# Reading a minibinder interface on a PssE/Cps14G family glycosyltransferase

A phenylalanine projected from a target helix into the middle of this binding site, with histidine-bearing patches to one side and a largely hydrophobic terminal helix to the other. The target was a PssE/Cps14G family polysaccharide biosynthesis glycosyltransferase from Colwelliaceae, and the binder was a 71-residue miniprotein.

Target sequence: MNIFVTVGHTHYNALFKAVNEQLSPTKYQIVNQISEGTYLPDNHKYFKYSTQVEDEVIKADLVITHAGAGSVFHLLEMEKPTLIVPNFDRIDNHQQDLADFVIKNNYACVCTDLQRLEEFVVKSINTQFTPYKKNNFCGYEKILEVINEA

Starting binder: SLLKYRIDFYKLRSQEQVDTVKEKAAEKATEIIFDPGENNALTFTLPNGTVVIVFIDDGGTFVKIIEPEDN

In silico complex, binder last:
Amino acid sequence: MNIFVTVGHTHYNALFKAVNEQLSPTKYQIVNQISEGTYLPDNHKYFKYSTQVEDEVIKADLVITHAGAGSVFHLLEMEKPTLIVPNFDRIDNHQQDLADFVIKNNYACVCTDLQRLEEFVVKSINTQFTPYKKNNFCGYEKILEVINEA
Amino acid sequence: SLLKYRIDFYKLRSQEQVDTVKEKAAEKATEIIFDPGENNALTFTLPNGTVVIVFIDDGGTFVKIIEPEDN
């Protein structure tokens, strides 16, 4: 099973430590994009920066990511199986709200307890999620309608 | 907040869409707050209690809409 772990252009040492300690390399083939992180996994492949990030996303059976809007929407638009792990050490209001949005719509699992990471990996593989239907024109018009009716 | 809210997220696909959303929200807003520490979020509070937030993340522009739920 191929897993790609990414945090965009941020850092999240606790996530990569949990991945390294809990997800066996005999069960999972993992590539970590640690970006600005300082924890260096020793059980799995990792890189900080690569021009081939999209290739890792395409190869992966599951992507584990933080609750960044850019990463999450990109993965959902690709219909890539996704596990979201919010970074509460770098909490912004958008991560919590995005996690709640994802749960409410059944787009992906959200793991808020890193000690249960493998449980949520297994759940993400075995759950049928609602596909995210990308309809940018209808979304844009809905935004304008909400503003106009306010 | 402990109040129930409906939260929706959207990705905008062009600078023209971004400019139009900001312009229309600004025409209606009773309060406008810019927060460079929160993904350059521009928050528009609208007269009916709806909040429109335009922010930037990983090369995209996104809109979060927070609406009070009806009781």

All structures and binding effects described here were computed, not measured. Each step applied changes to the incumbent, the best design up to that point, and was judged against it.

## Step 1: Ile7→Val + Phe9→Leu + Asn48→Ser

On the binder's first strand, Ile7 touched target Asp97, while Phe9 lay against that central phenylalanine, Phe73, and target Asp97, Leu98 and Phe101. Binder loop residue Asn48 met target Ala150.

Per the model, these changes probably left recognition intact, and the incumbent stayed. Val7 and Ser48 kept their partners, and Leu9 lost only Asp97. A smaller hydrophobic side chain apparently still served this greasy patch.

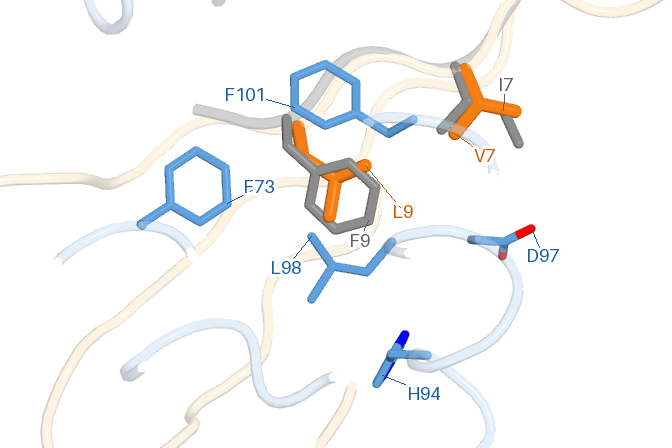
Phe9→Leu and Ile7→Val near target Phe73, Asp97, Leu98 and Phe101, with old side chains gray, new ones orange and target residues blue. Here and below, any dashes link polar atoms that lie close in one sampled model; some don't hold up in repeat predictions, and the text doesn't count them.

## Step 2: Leu12→Ser + Phe55→Leu

Binder loop residue Leu12 grazed target Tyr140 and Ile143. Phe55, on strand 4, rested on target Ala69 and His94.

Introduced together, the changes impaired predicted binding. Ser12 had no stable partner, Leu55 reached only His94, and binder Asp57 lost its hydrogen bond to target Gly70. Reduced hydrophobic coverage at either position may have been responsible.

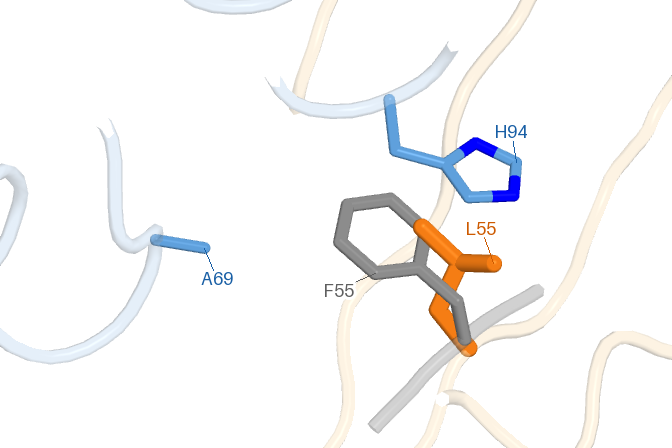
Phe55→Leu beside target Ala69 and His94.

## Step 3: Phe9→Leu + Phe62→Tyr

Binder Phe9 occupied the patch around target Leu98. Phe62, on strand 5, covered target Ala69, Gly70 and Phe73.

This pair seemed to hurt modelled binding. Leu9 behaved as before, while Tyr62 lost Gly70. Since leucine had been tolerated in step 1, suspicion fell on the tyrosine, whose hydroxyl may have fitted poorly against the helix.

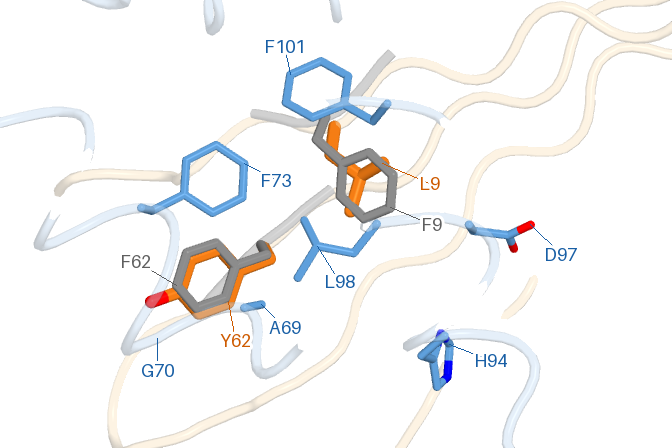
Phe9→Leu and Phe62→Tyr around target Ala69, Gly70, Phe73 and Leu98.

## Step 4: Glu38→Tyr + Asn39→Gln + Phe62→Gly

In a binder loop, Glu38 sat near the like-charged target Asp92 and hydrogen-bonded through its backbone to target His94, which Asn39 also touched. Binder Phe62 lay against target Phe73.

The bottom line was much poorer predicted binding. Tyr38 leaned on Asp92 without the hydrogen bond, Gln39 only brushed the target, and Gly62 made no lasting contact. Losing the ring probably left a gap, though the loop changes could have contributed.

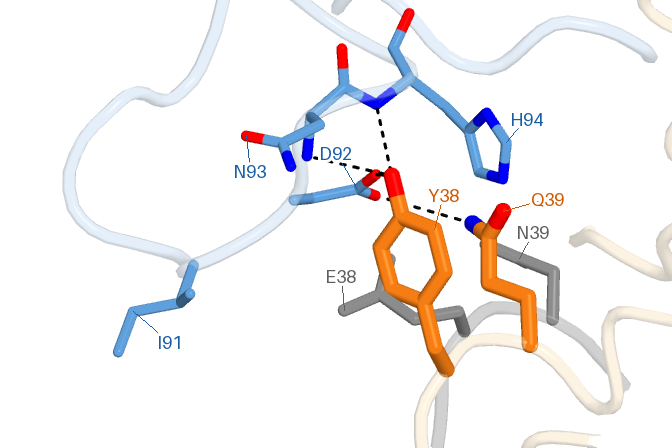
Glu38→Tyr and Asn39→Gln near target Asp92 and His94.

## Step 5: Phe9→Lys + Glu38→Arg

Binder Phe9 sat among target Phe73, Leu98 and Phe101, and binder Glu38 neighboured target Asp92 and His94.

The takeaway was that computed binding deteriorated sharply. The model could not place the binder reliably, so no new contacts could be read. Burying a charged lysine among hydrophobic residues was a plausible cause, but was not tested alone.

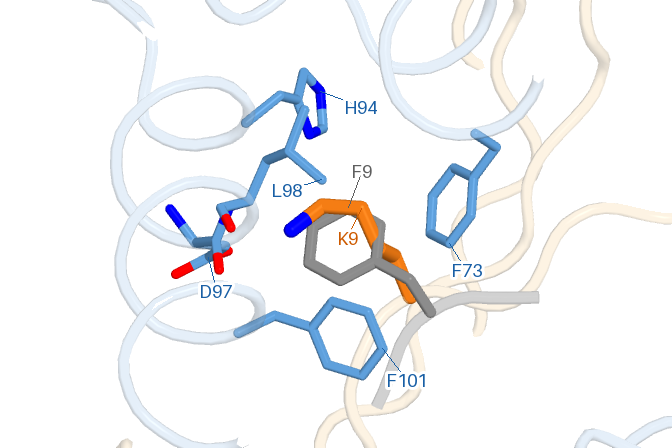
Phe9→Lys with target Phe73, Asp97, Leu98 and Phe101.

## Step 6: Val21→Ile + Phe55→Val + Asp57→Ala

Val21, on the binder's helix, touched target Tyr140 and Ile143. Binder Phe55 spanned target Ala69 and His94, and binder Asp57 hydrogen-bonded to the backbone of target Ala69 and Gly70.

According to the model, the trio probably impaired recognition. Ile21 added target Leu144 and Ile147, but Val55 lost Ala69, and Ala57 lost its hold entirely. A carboxylate suits the exposed backbone amides at a helix start, so these losses likely outweighed the extra packing.

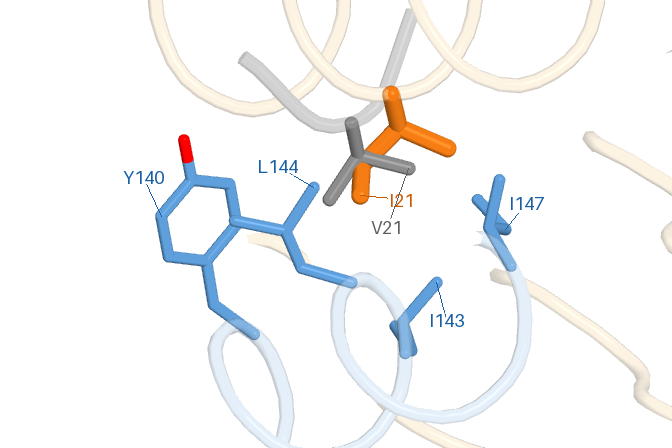
Val21→Ile against target Tyr140, Ile143, Leu144 and Ile147.

## Step 7: Ala25→Tyr + Lys64→Asn

Binder helix residue Ala25 scarcely reached target Ile147. Lys64, on strand 5, formed a salt bridge with target Asp97 and a hydrogen bond with target His94.

In this binder, the changes severely impaired predicted binding, and no trustworthy pose emerged. Asparagine lacks lysine's reach and charge, while tyrosine may have overcrowded an alanine-sized space.

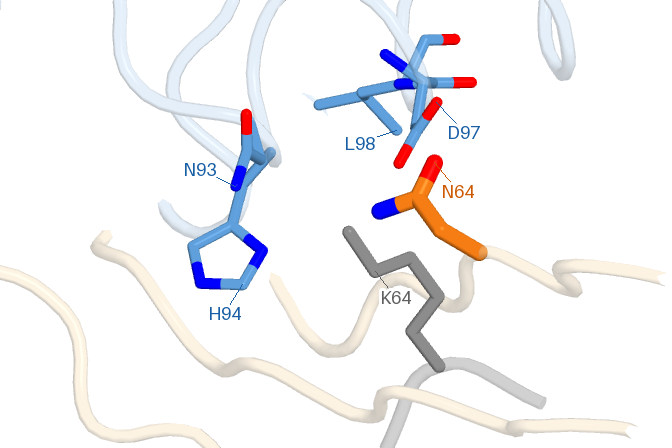
Lys64→Asn, overlaid on the earlier design's pose, near target His94 and Asp97.

## Step 8: Val21→Tyr + Ile53→Leu + Phe62→Ser

Binder Val21 met target Tyr140 and Ile143, Ile53 on strand 4 skimmed target His94, and Phe62 covered target Ala69, Gly70 and Phe73.

The combination seemed to hurt modelled binding badly, and the binder's placement was again uncertain. Crowding at position 21 or lost packing at 62 could have explained it.

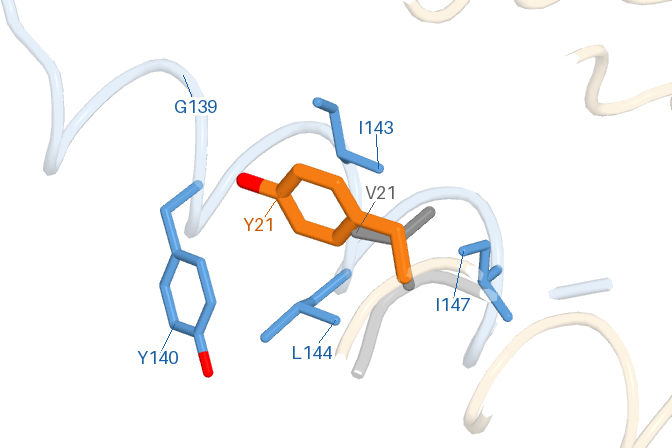
Val21→Tyr near target Tyr140, Ile143 and Ile147.

## Step 9: Glu38→Asp + Asp58→Glu

Binder Glu38 lay by target Asp92 and His94. Asp58, in another binder loop, only grazed target Gly8, His9, Gly70 and Ser71.

The net result was improved predicted binding, and this design became the incumbent. Glu58 packed against Gly8 and His9, hydrogen-bonding to both the backbone and side chain of His9. An extra methylene plausibly brought the carboxylate within reach. Asp38 hydrogen-bonded to His94, so it may have shared the credit.

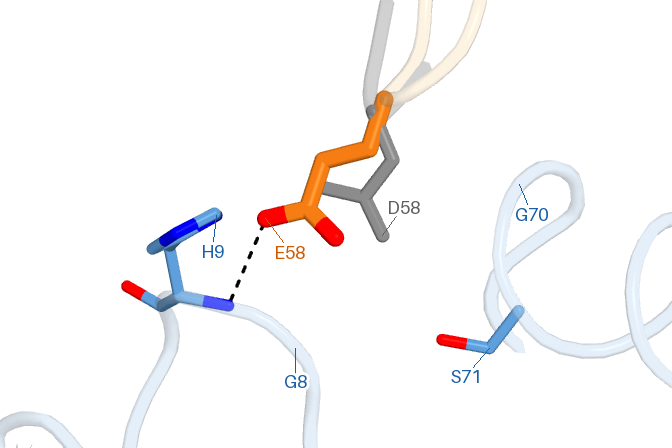
Asp58→Glu beside target Gly8, His9, Gly70 and Ser71.

## Step 10: Ile53→Trp + Phe62→Ile

Binder Ile53 made marginal contact with target His94, while binder Phe62 spread across target Ala69, Gly70 and Phe73.

Here, computed binding deteriorated greatly. Trp53 packed against His94, but Ile62 retained only Ala69. A branched side chain perhaps could not replace the flat ring, although the bulky tryptophan remained a suspect too.

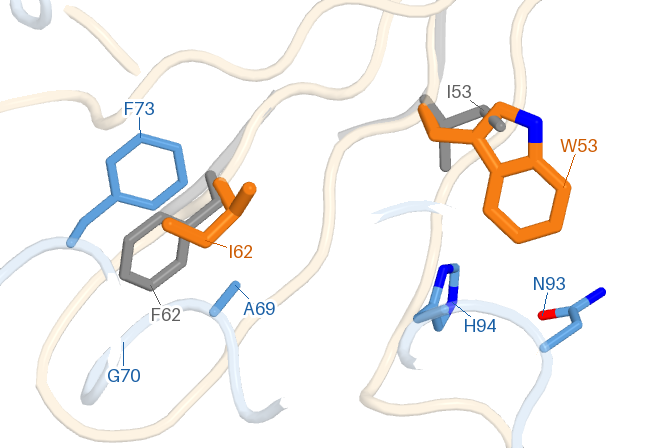
Phe62→Ile and Ile53→Trp with target Ala69, Phe73 and His94.

## Step 11: Phe9→Tyr + Thr20→Ser

Binder Phe9 filled the patch beside target Leu98, and Thr20, on the binder's helix, touched target Tyr140 and Leu144.

Per the model, the pair probably weakened recognition. Tyr9 kept its packing and hydrogen-bonded to the backbone of target His94, while Ser20 hydrogen-bonded to Tyr140 but lost Leu144. Binder Phe55 and Asp57 also shed contacts, suggesting that the new hydrogen bonds came at the expense of fit.

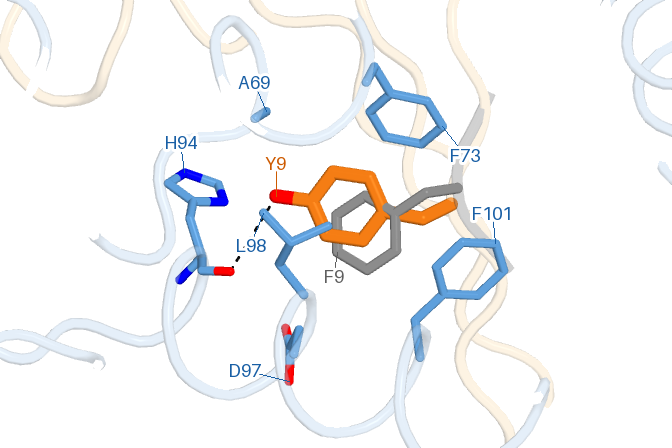
Phe9→Tyr among target Phe73, His94, Leu98 and Phe101.

## Step 12: Tyr10→Trp + Lys28→Tyr

Tyr10, on the binder's first strand, rested on target Gly139, Lys142 and Ile143. Binder helix residue Lys28 hydrogen-bonded to the backbone of target Asn148 and Ala150.

Once introduced, the changes strongly impaired predicted binding. Trp10 kept the same partners, whereas Tyr28 traded the hydrogen bonds for packing on target Ile147. Lysine probably suited the free carbonyls at the end of this helix better.

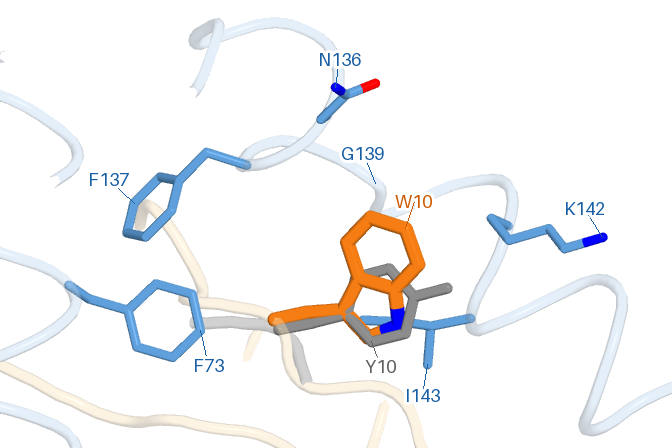
Tyr10→Trp near target Gly139, Lys142 and Ile143.

## Step 13: Tyr10→Trp + Ala41→Val

Binder Tyr10 lay along target Gly139, Lys142 and Ile143, and Ala41, on strand 3, brushed target His94.

These changes seemed to hurt modelled binding. Trp10 again kept its partners, Val41 had none, and binder Asp38 lost its hydrogen bond to His94. The steeper decline in step 12 hinted that Lys28→Tyr had carried a cost of its own.

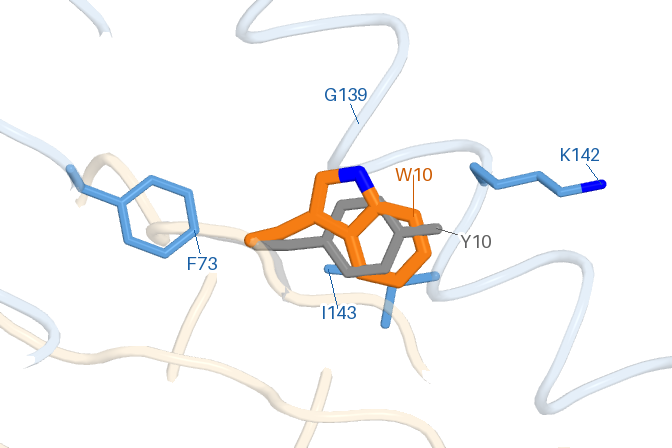
Tyr10→Trp with target Phe73, Gly139, Lys142 and Ile143.

## Step 14: Asp57→Asn + Phe62→Trp + Glu69→Arg

Binder Asp57 and Phe62 both engaged target Ala69 and Gly70, with Phe62 also on target Phe73. Binder loop residue Glu69 now barely reached target Lys104.

The upshot was far poorer predicted binding. Trp62 added target Phe137, but Asn57 lost the backbone hydrogen bonds, Arg69 found no partner, and binder Glu58 lost its packing. The larger ring may have displaced its neighbours, or the missing negative charges may have mattered.

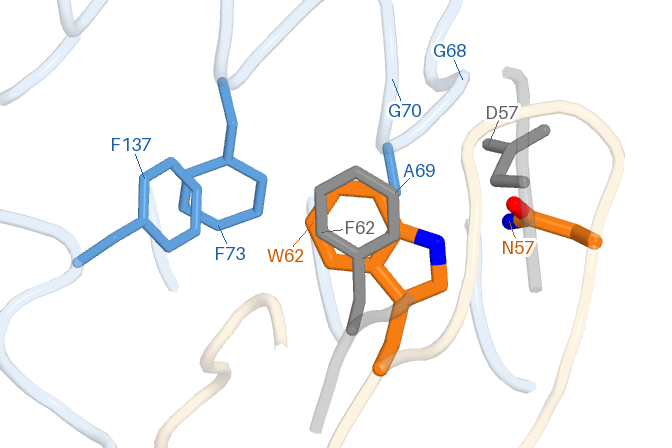
Phe62→Trp and Asp57→Asn near target Ala69, Gly70, Phe73 and Phe137.

## Step 15: Ala25→Met + Glu58→Arg

Binder Ala25 lightly touched target Ile147, and binder Glu58 engaged target Gly8 and His9.

The takeaway was a decline in computed binding. Met25 packed on Ile147, but nearby binder Thr20 and Lys28 lost some packing. Arg58 still bonded to His9, yet lost Gly8 and the backbone hydrogen bond, which a carboxylate was probably better suited to make.

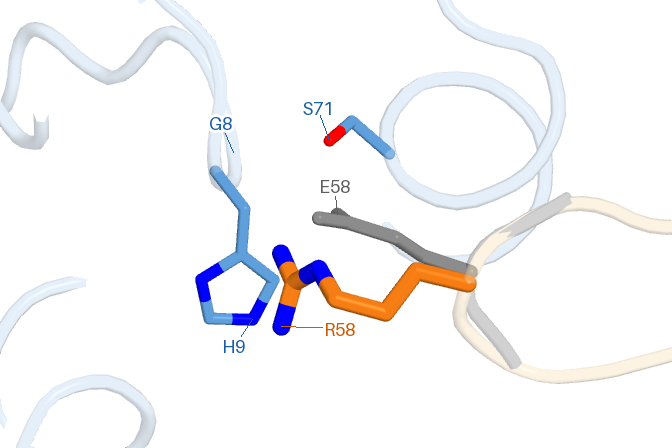
Glu58→Arg beside target Gly8, His9 and Ser71.

## Step 16: Arg6→Glu + Asn39→His + Ile65→Leu

Arg6, on the binder's first strand, grazed target Lys104, and binder Asn39 now only skimmed target Asp92 and His94. Ile65, on strand 5, touched target Ile143 and Val146.

By the model's account, these changes probably enhanced recognition, and all were carried forward. Glu6 formed a salt bridge with Lys104, replacing a like-charged pairing. His39 hydrogen-bonded to Asp92 and packed on His94, while Leu65 kept only Val146. The new polar contacts were the likeliest explanation, though neither was isolated.

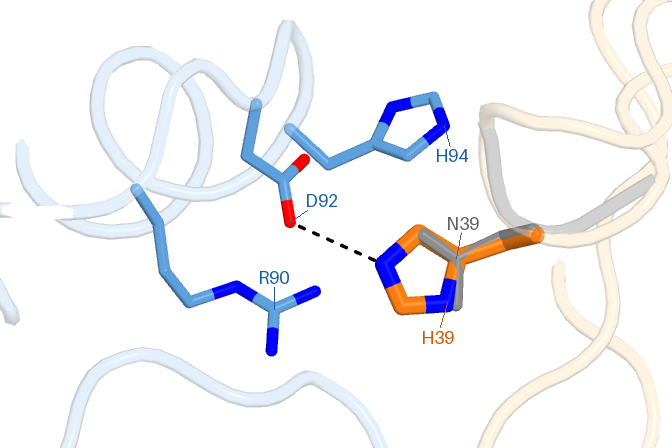
Asn39→His near target Arg90, Asp92 and His94.

## Step 17: Arg13→Glu + Ile66→Met

In the incumbent, binder loop residue Arg13 formed a salt bridge with target Glu77 and a hydrogen bond with target Asn136. Ile66, on strand 5, had no consistent target contact.

Introduced into this binder, the pair improved predicted binding and was kept. Glu13 gave up both interactions and sat near the like-charged Glu77, while Met66 still had no stable partner. The contacts did not explain the gain.

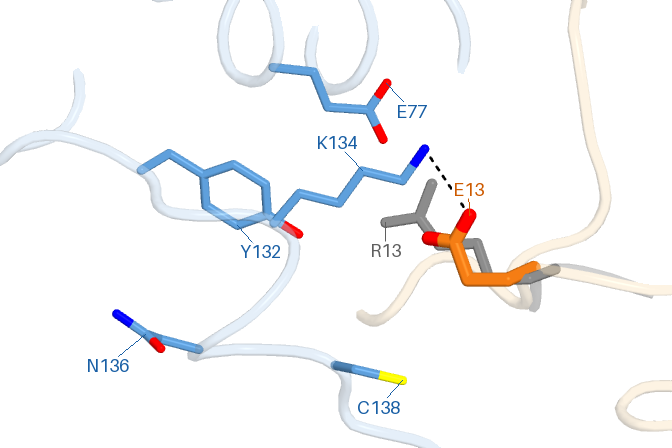
Arg13→Glu near target Glu77, Lys134 and Asn136.

## The resulting design

The best design carried Arg6→Glu + Arg13→Glu + Glu38→Asp + Asn39→His + Asp58→Glu + Ile65→Leu + Ile66→Met. It was predicted to bind far better than the start, with a confidently modelled interface, although the hydrogen bonds from binder Asp38 and His39 did not persist.

Final binder: SLLKYEIDFYKLESQEQVDTVKEKAAEKATEIIFDPGDHNALTFTLPNGTVVIVFIDEGGTFVKLMEPEDN

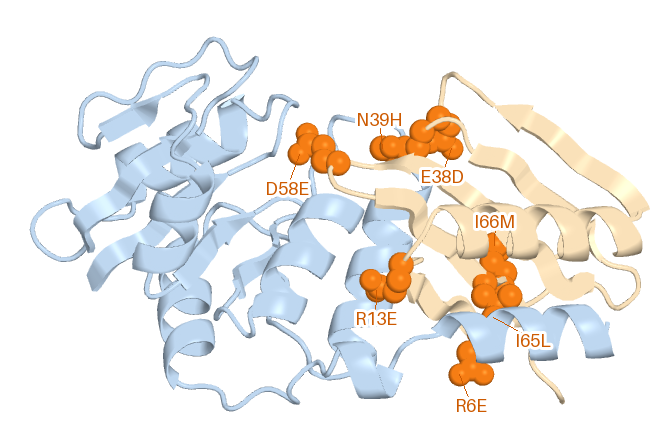
The final complex, with the target pale blue, the binder pale orange and side chains that differ from the start as orange spheres.

## What this target wanted

The predictions favored hydrophobic packing around target Phe73, from phenylalanine at binder position 62 and phenylalanine or leucine at 9, with Phe55 on target Ala69. Every design that replaced Phe62 fared worse, though always with other changes present. Binder Tyr10, Thr20, Val21 and Leu65 lined the target's terminal helix, where designs with more bulk at 10, 21 or 25 lost ground.

Around this core, the predictions favored well-placed charges: binder Asp57 at the backbone of target Ala69 and Gly70, Glu58 at target His9, Lys64 at target Asp97, Glu6 at target Lys104, and Lys28 at the end of the terminal helix. They argued against charge at position 9, smaller side chains at 55, and trading these polar anchors for extra packing.